The binder covers a patch of helices and adjoining loops on a TssQ family T6SS-associated lipoprotein from a Burkholderiales bacterium. Exposed hydrophobic side chains lie there beside acidic ones. The binder is a 64-residue minibinder. All structures are computed, and each outcome reflects a predicted interface rather than a measured affinity.

Target sequence, possibly one domain of the protein: MRGRRRAGAYLLLSLAAGCATTAAIEPSPEVVALFWGIGKPDLTSGIKRYQDGDYVAAKYYLTSALASGLVVDQDRVTAHKYLAFLYCAEGDIKLCYDEFVIALDIDRGFTLAPSEASHPVWGVVFDDLKSGADEEIDAPRN

Starting binder: SDEAKAELNKVLEDIENAPISDEDRAVALELGEKLKEQGFSDAQITRLLRKVLEFYKAKAKAEQ

In silico complex, binder last:
């Protein structure tokens, strides 16, 4: 019954939610940790802090989310995306590139929303990566 | 290389002369300095600064 980790867990949740009284009950912290990872609440908090303009707190929560563990690949991509935005905004361009590289390693089809892509620093950095940035980024000069 | 350094000097000159705001020019020039400090090659810096300049030129044109 657990031959497909993601498919099996998804089917069990959807069947229980569709057929029983569980539709009105939020999953316990233990269930959240199992299916989405211990870091999922911190990811949610980090995104909210970013949206509120609290960039110090956003970086803390996003870093904590990744360190605690995120099970869903899309959540890991999202965390690395927001960290790239934060690093680029503070002028740490190397770390900004590194975070986008990690996001693209997880999901090669990852792209920025149009509103995100229209930025003079992280939008240009991401465009450079997608347009086939050469390997000189990884080869420091003697 | 000498060719890469010449291309970098060209893009820096283009940034100095571009019809963009003083604030946007300062950001582009500061980005160039941060890229040098962080170990990017002259070719990488030139490529990135060219893209940033084109973004700011488009921004300036849309605002006029």

The binder meets the target with its second helix, its third helix and the loop between them. Below, residues numbered up to 64 are the binder's, and higher numbers are the target's. Each variant is made from, and compared with, the running best, initially the starting binder.

## Variant 1: Q38I, A43S

Gln38, in the binder's second helix, hydrogen-bonds to the target backbone at Gly91, Ile93 and Lys94 and touches Asp92. Ala43, in the third helix, has no lasting contact. How does predicted binding shift, if at all, with Q38I and A43S?

Prediction: It shifts far downward, and the variant cannot be placed reliably on the target. Isoleucine has no side-chain amide to form those hydrogen bonds, a likely cause, though A43S is not tested separately.

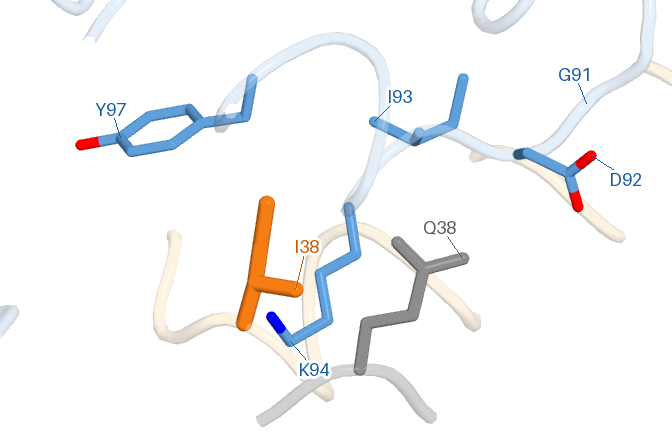
Q38I near Gly91, Ile93 and Lys94, with the old side chain gray, the new one orange and target residues blue. Dashes in these pictures mark polar contacts in a single prediction; the description keeps to bonds found in a majority of the models.

## Variant 2: F40Q, S41P, F55N

The binder's loop residue Phe40 rests against the target's Ile93, Lys94 and Tyr97, while Ser41 makes no steady contact. Phe55, in the third helix, covers Ser118, His119 and Pro120. What do F40Q, S41P and F55N do to predicted affinity?

Prediction: They reduce it greatly, leaving no dependable binding position. Replacing both aromatic rings with polar amides probably sacrifices hydrophobic burial, and proline may also constrain the loop.

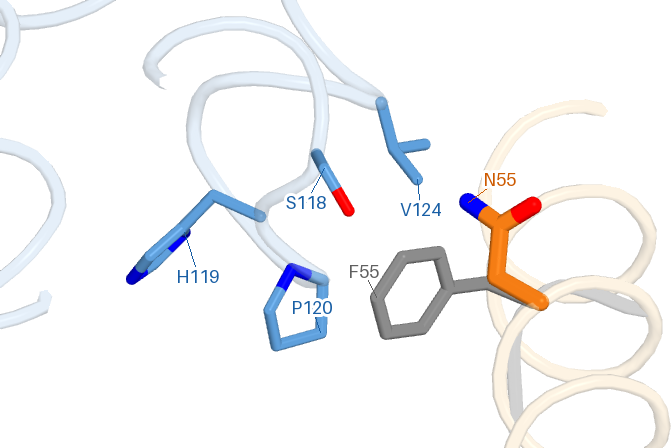
F55N beside Ser118, His119 and Pro120, overlaid on the earlier design's pose.

## Variant 3: L48I, Y56F

In the binder's third helix, Leu48 touches the target's Tyr97 and Asp128, and Tyr56 touches Pro120. Do L48I and Y56F make a better binder in the model?

Prediction: No, a far worse one. Phe56 keeps the Pro120 contact, but Ile48 retains only Asp128. Isoleucine branches closer to the backbone than leucine, which may keep it from reaching Tyr97.

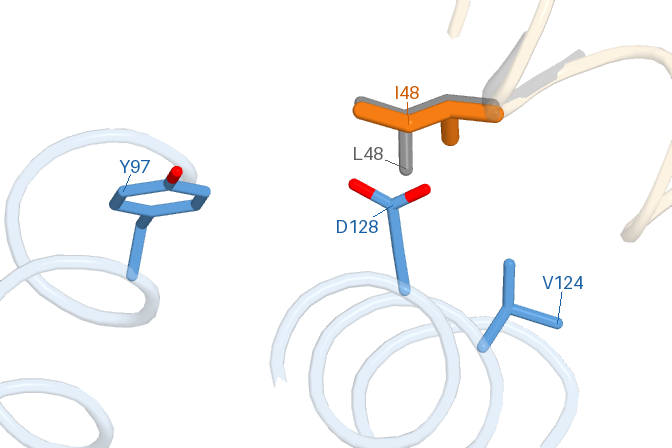
L48I with Tyr97, Val124 and Asp128.

## Variant 4: F40L, K51Y, F55R

The binder's Lys51, in the third helix, forms a salt bridge with the target's Asp127, hydrogen-bonds to Ser131 and lies along Val124 and Asp128. Phe40 sits by Tyr97, and Phe55 by Pro120. Which way do F40L, K51Y and F55R move computed binding?

Prediction: Far downward, with no trustworthy placement. Tyrosine cannot form the salt bridge, leucine offers less surface than phenylalanine, and arginine brings charge to a largely nonpolar contact. Any of these could contribute.

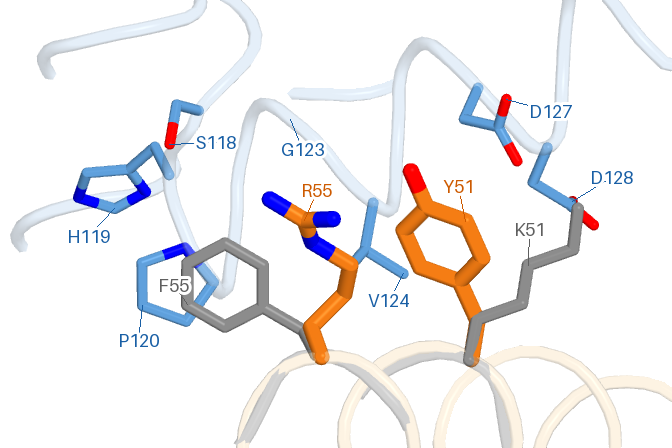
K51Y and F55R near Pro120, Val124 and Asp127, overlaid on the earlier design's pose.

## Variant 5: Q44R, V52N, Y56F

Along the binder's third helix, Gln44 only grazes the target's Ile137 and Asp138, Val52 touches Val124, and Tyr56 touches Pro120. What do Q44R, V52N and Y56F do to predicted affinity?

Prediction: They raise it, and this variant becomes the running best. Arg44 forms a salt bridge with Asp128, Asn52 hydrogen-bonds to the Pro120 backbone, and Phe56 stays against Pro120. Leu48 also gains Val124. The new polar pairings plausibly explain the gain, although their shares cannot be separated.

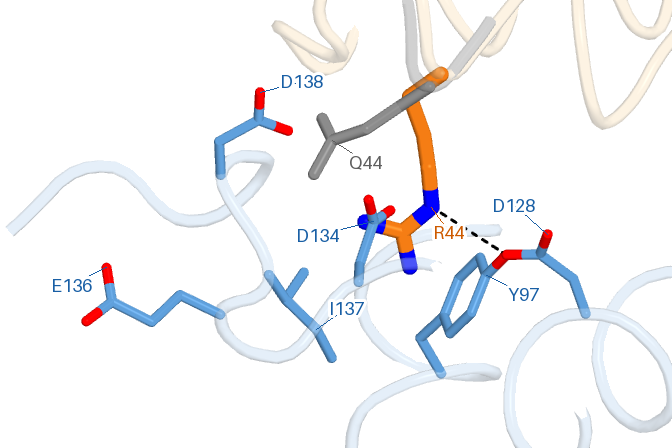
Q44R with Tyr97, Asp128, Ile137 and Asp138.

## Variant 6: K34L, L48M

The binder's Lys34, in the second helix, touches the target's Gly91. Leu48 now lies among Tyr97, Val124 and Asp128. Do K34L and L48M make a better binder in the model?

Prediction: No, a worse one. Leu34 keeps Gly91, while Met48 gains Val125 but loses Tyr97. Elsewhere, Lys51 settles against Asp127 and Phe55 leaves His119. As with isoleucine at 48, losing Tyr97 accompanies the decline, hinting that leucine's shape matters.

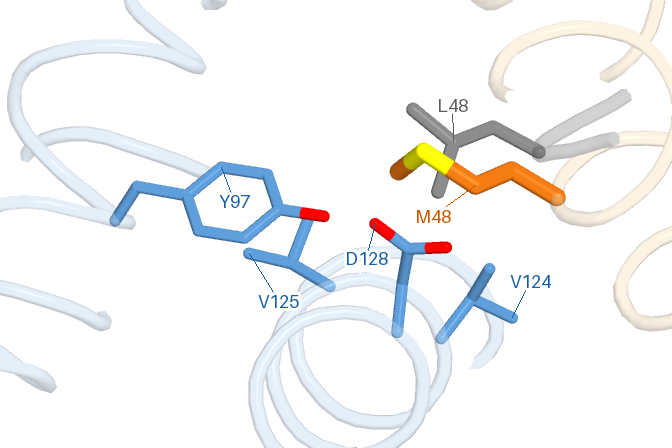
L48M among Tyr97, Val124, Val125 and Asp128.

## Variant 7: E30R, K34L

In the binder's second helix, Glu30 has no persistent target contact, and Lys34 touches Gly91. How does predicted binding shift with E30R and K34L?

Prediction: It stays about the same, so the running best stands. Arg30 finds no steady partner, and Leu34 still touches Gly91. Leucine seems tolerated here, pointing to L48M as the likelier cause of the previous decline.

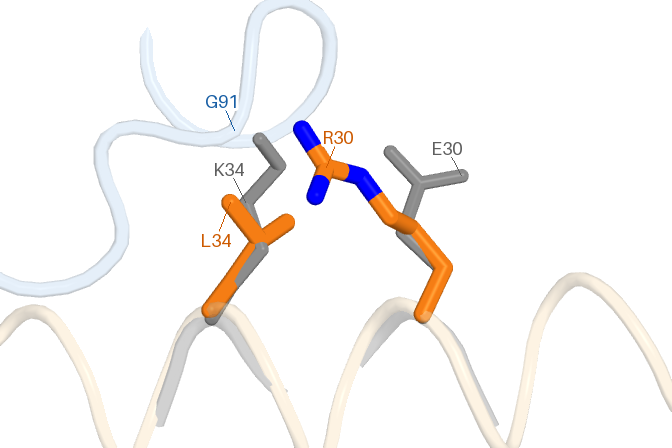
K34L and E30R with the target's Gly91.

## Variant 8: Q38L, G39K, F40Y

The binder's Gln38 bonds to the target backbone at Gly91, Ile93 and Lys94. In the loop, Gly39 has no steady contact, and Phe40 meets Ile93, Lys94 and Tyr97. What do Q38L, G39K and F40Y do to expected affinity?

Prediction: They reduce it sharply, and the pose becomes uncertain. Leucine cannot supply glutamine's hydrogen bonds. Losing glycine may also strain the turn, and tyrosine's hydroxyl may fit poorly.

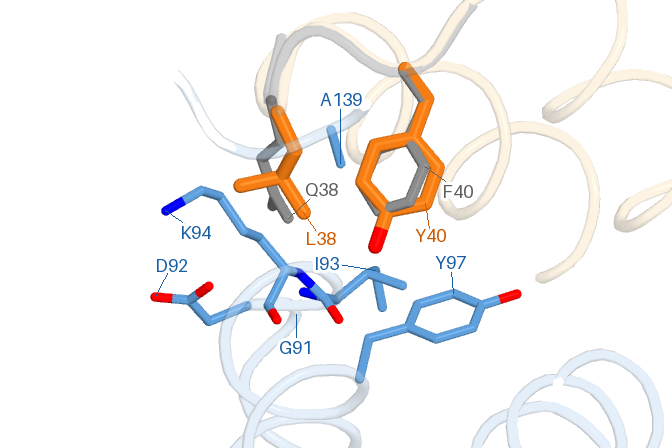
Q38L and F40Y near Gly91, Ile93, Lys94 and Tyr97, overlaid on the earlier design's pose.

## Variant 9: S41I, L48M, F55M

The binder's Ser41 has no lasting partner, Leu48 contacts the target's Tyr97, Val124 and Asp128, and Phe55 covers Ser118 through Pro120. Do S41I, L48M and F55M improve the binder in the model?

Prediction: No, they make it far worse, with no reliable placement. Met48 is again suspect. Serine just ahead of a helix often caps it, so Ile41 might also destabilize the binder. No contacts are available to settle the matter.

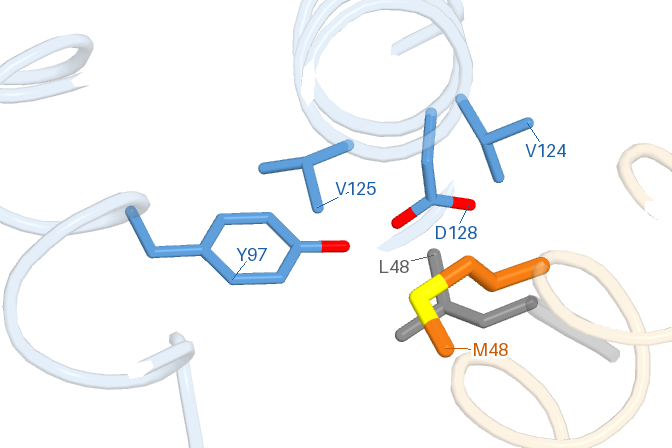
L48M near Tyr97, Val124 and Asp128, overlaid on the earlier design's pose.

## Variant 10: L31F, F55M

The binder's Leu31, in the second helix, touches the target's Ile93, and Phe55 lies over Ser118, His119 and Pro120. Does computed binding shift with L31F and F55M?

Prediction: Not appreciably, and neither replacement is kept. Phe31 adds Val121, Val124 and Val125 to its Ile93 contact, Met55 preserves the old contacts, and the binder's Val27 reaches Pro120. The contacts do not explain why this extra coverage brings no gain.

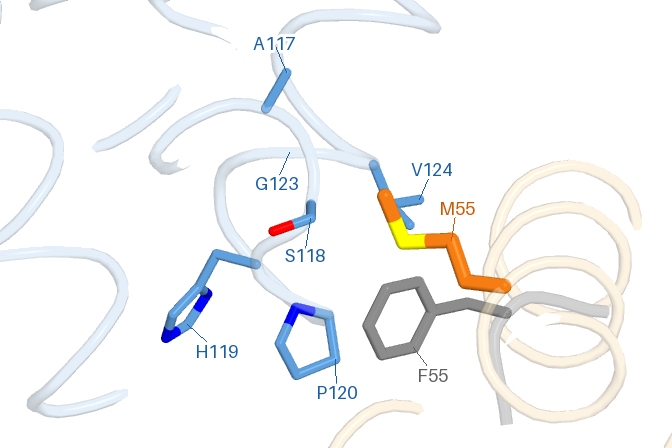
F55M beside Ser118, His119 and Pro120.

## Variant 11: F40Y, L48A, F56Y

The binder's Phe40 and Leu48 both touch the target's Tyr97, with Phe40 also meeting Ile93 and Lys94, and Leu48 meeting Val124 and Asp128. Phe56 touches Pro120. What do F40Y, L48A and F56Y do to predicted affinity?

Prediction: They reduce it greatly, and no convincing pose emerges. Alanine probably leaves a gap at 48, while Tyr40 adds a polar group to a hydrophobic contact. Tyr56, present in the starting binder, is a less likely cause.

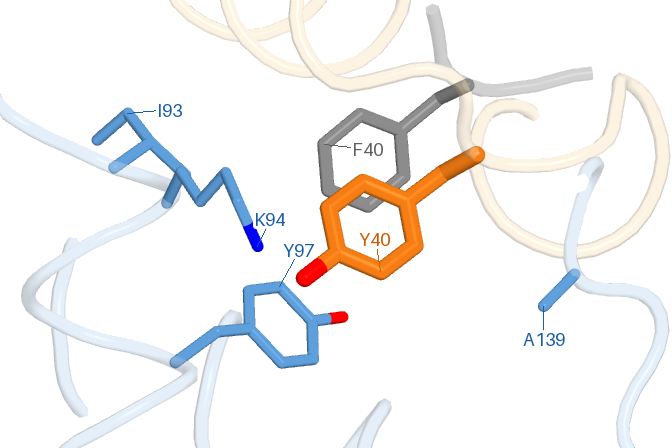
F40Y with Ile93, Lys94 and Tyr97.

## Variant 12: F40Y, R44E

The binder's Phe40 lies against the target's Ile93, Lys94 and Tyr97, and Arg44 pairs with Asp128. Do F40Y and R44E make a better binder in the model?

Prediction: No, a far worse one, whose position is unresolved. Glutamate puts a negative charge near Asp128, probably turning attraction into repulsion. Tyr40 may contribute, but it is never tried alone.

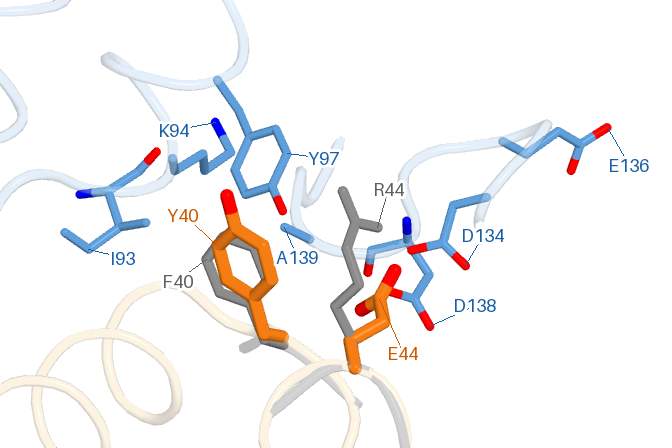
F40Y and R44E near Ile93, Tyr97, Asp134 and Glu136, overlaid on the earlier design's pose.

## Variant 13: L35M, F55M

The binder's Leu35, in the second helix, touches the target's Ile93, and Phe55 spans Ser118, His119 and Pro120. How does predicted binding shift with L35M and F55M?

Prediction: It shifts upward, making this the running best. Met35 keeps Ile93, Met55 retains only Pro120, and the binder's Val27 again reaches Pro120. Flexible methionines may let the helices settle more comfortably. Since F55M brings no gain alongside L31F, Met35 or the combination may be what matters.

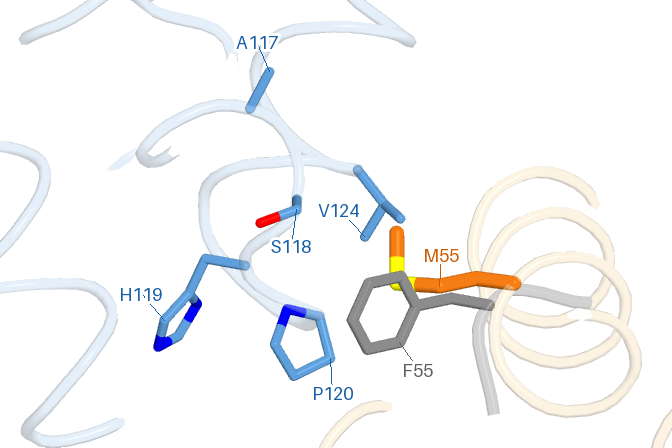
F55M with Ser118, His119 and Pro120.

## Variant 14: Q38R, R44Q, K51L

The binder's Gln38 bonds to the target backbone around Ile93. Arg44 touches Tyr97 and pairs with Asp128, while Lys51 lies along Val124 and pairs with Asp127. What do Q38R, R44Q and K51L do to expected affinity?

Prediction: They reduce it steeply, and the variant has no dependable pose. Neutral side chains at 44 and 51 cannot form salt bridges, and arginine probably cannot reproduce the hydrogen-bond geometry of glutamine at 38.

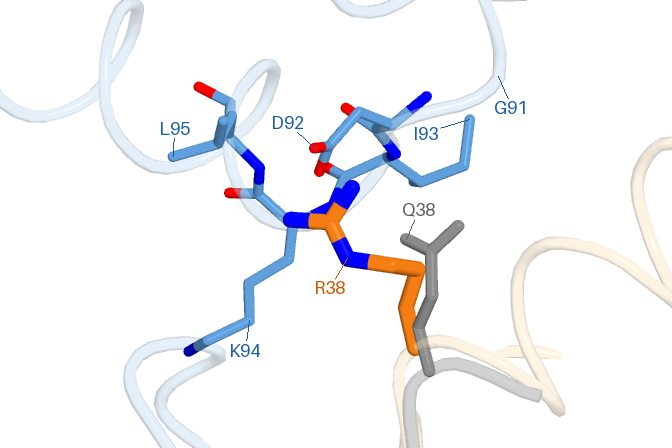
Q38R near Gly91, Asp92, Ile93 and Lys94, overlaid on the earlier design's pose.

## Variant 15: V27I, F40M, R44L

The binder's Val27, in the second helix, touches the target's Pro120. Phe40 now contacts Ile93, Lys94, Tyr97 and Pro140, and Arg44 meets Tyr97 and Asp128. Do V27I, F40M and R44L improve the binder in the model?

Prediction: No, they make it far worse. Ile27 has no steady contact, Met40 loses Tyr97 and Pro140, and Leu44 keeps Tyr97 without the salt bridge. Hydrophobicity alone seems a poor substitute for the ring and the charge.

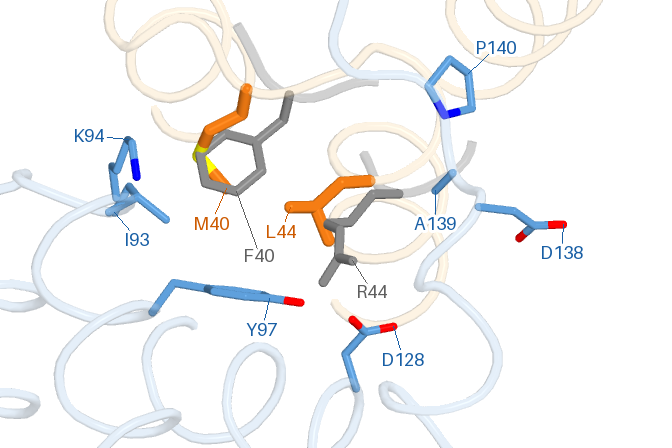
F40M and R44L with Ile93, Tyr97, Asp128 and Pro140.

## Variant 16: M35L, S41E, N52V

The binder's Met35 touches the target's Ile93, Ser41 has no steady contact, and Asn52 hydrogen-bonds to the Pro120 backbone. Which way do M35L, S41E and N52V move computed binding?

Prediction: Downward. Leu35 keeps Ile93, Glu41 finds no partner, and Val52 trades the hydrogen bond for contact with Val124. Met55 gains His119, but Val27 loses Pro120 and Leu48 loses Val125. This suggests that Met35, Asn52 or both help, though Glu41 clouds the comparison.

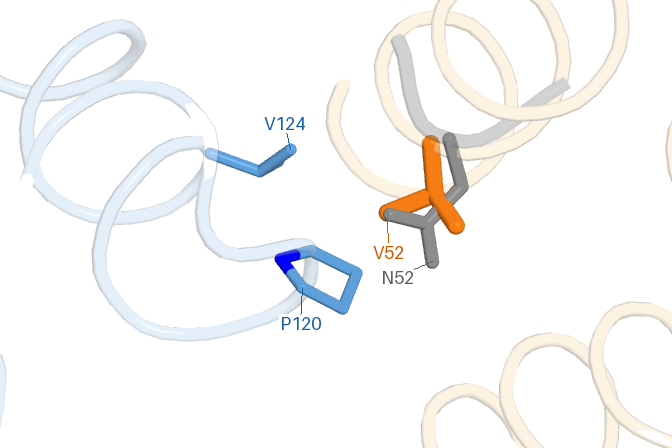
N52V with Pro120 and Val124.

## Variant 17: K34T, M55Y

The binder's Lys34 now only brushes the target's Gly91 and Ile93, and Met55 rests on Pro120. What do K34T and M55Y do to predicted affinity?

Prediction: They reduce it greatly. Thr34 remains peripheral. Tyr55 touches Ser118 and Pro120 and hydrogen-bonds to the Ser118 backbone, yet Val27 loses Pro120. Tyrosine may alter how the binder sits, or threonine may weaken its helix, but the contacts hardly explain so large a drop.

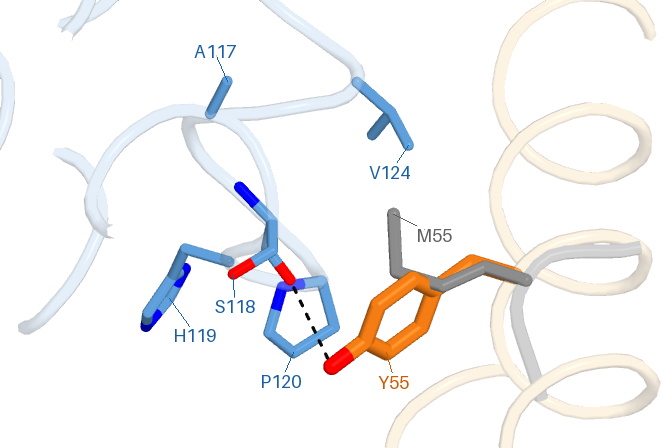
M55Y beside Ser118, His119 and Pro120.

## What does this target want from a binder?

The overall best is variant 13, carrying L35M, Q44R, V52N, F55M and Y56F. Its interface is confidently modelled, and it is predicted to bind far better than the starting binder.

Final binder: SDEAKAELNKVLEDIENAPISDEDRAVALELGEKMKEQGFSDARITRLLRKNLEMFKAKAKAEQ

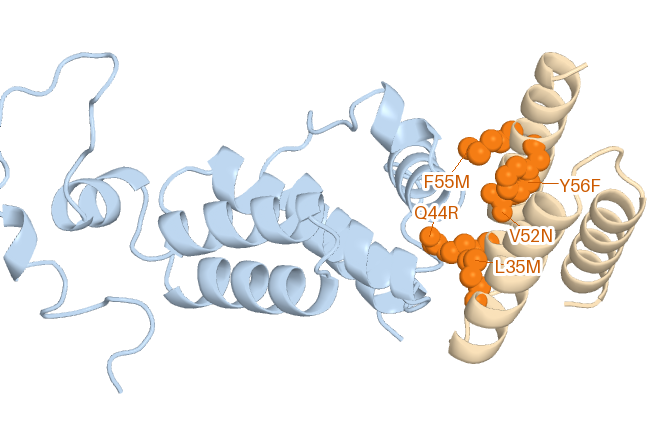
The final complex, with the target pale blue, the binder pale orange and side chains that differ from the start as orange spheres.

The predictions favor hydrophobic coverage anchored by well-placed polar groups. Around the target's Ile93, the binder uses Leu31 and Met35, with the Gln38 amide bonding to the backbone. Phe40 and Leu48 cover Tyr97, and Leu48 extends to Val124 and Val125. The acidic stretch suits positive side chains: Arg44 and Arg47 for Asp128, and Lys51 for Asp127. Around Pro120, the favored arrangement is nonpolar Val27, Met55 and Phe56, with Asn52 bonding to the backbone. Positions 30 and 34 appear more forgiving.

Because replacements come in groups, individual preferences remain inferences. Still, every variant that replaces Gln38, Phe40, Leu48, Lys51 or an established Arg44 is predicted to bind less well, even with similar side chains such as Tyr40 or Ile48. The predictions favor preserving those residues, and avoiding polar or charged side chains at 55 and negative charge near Asp128.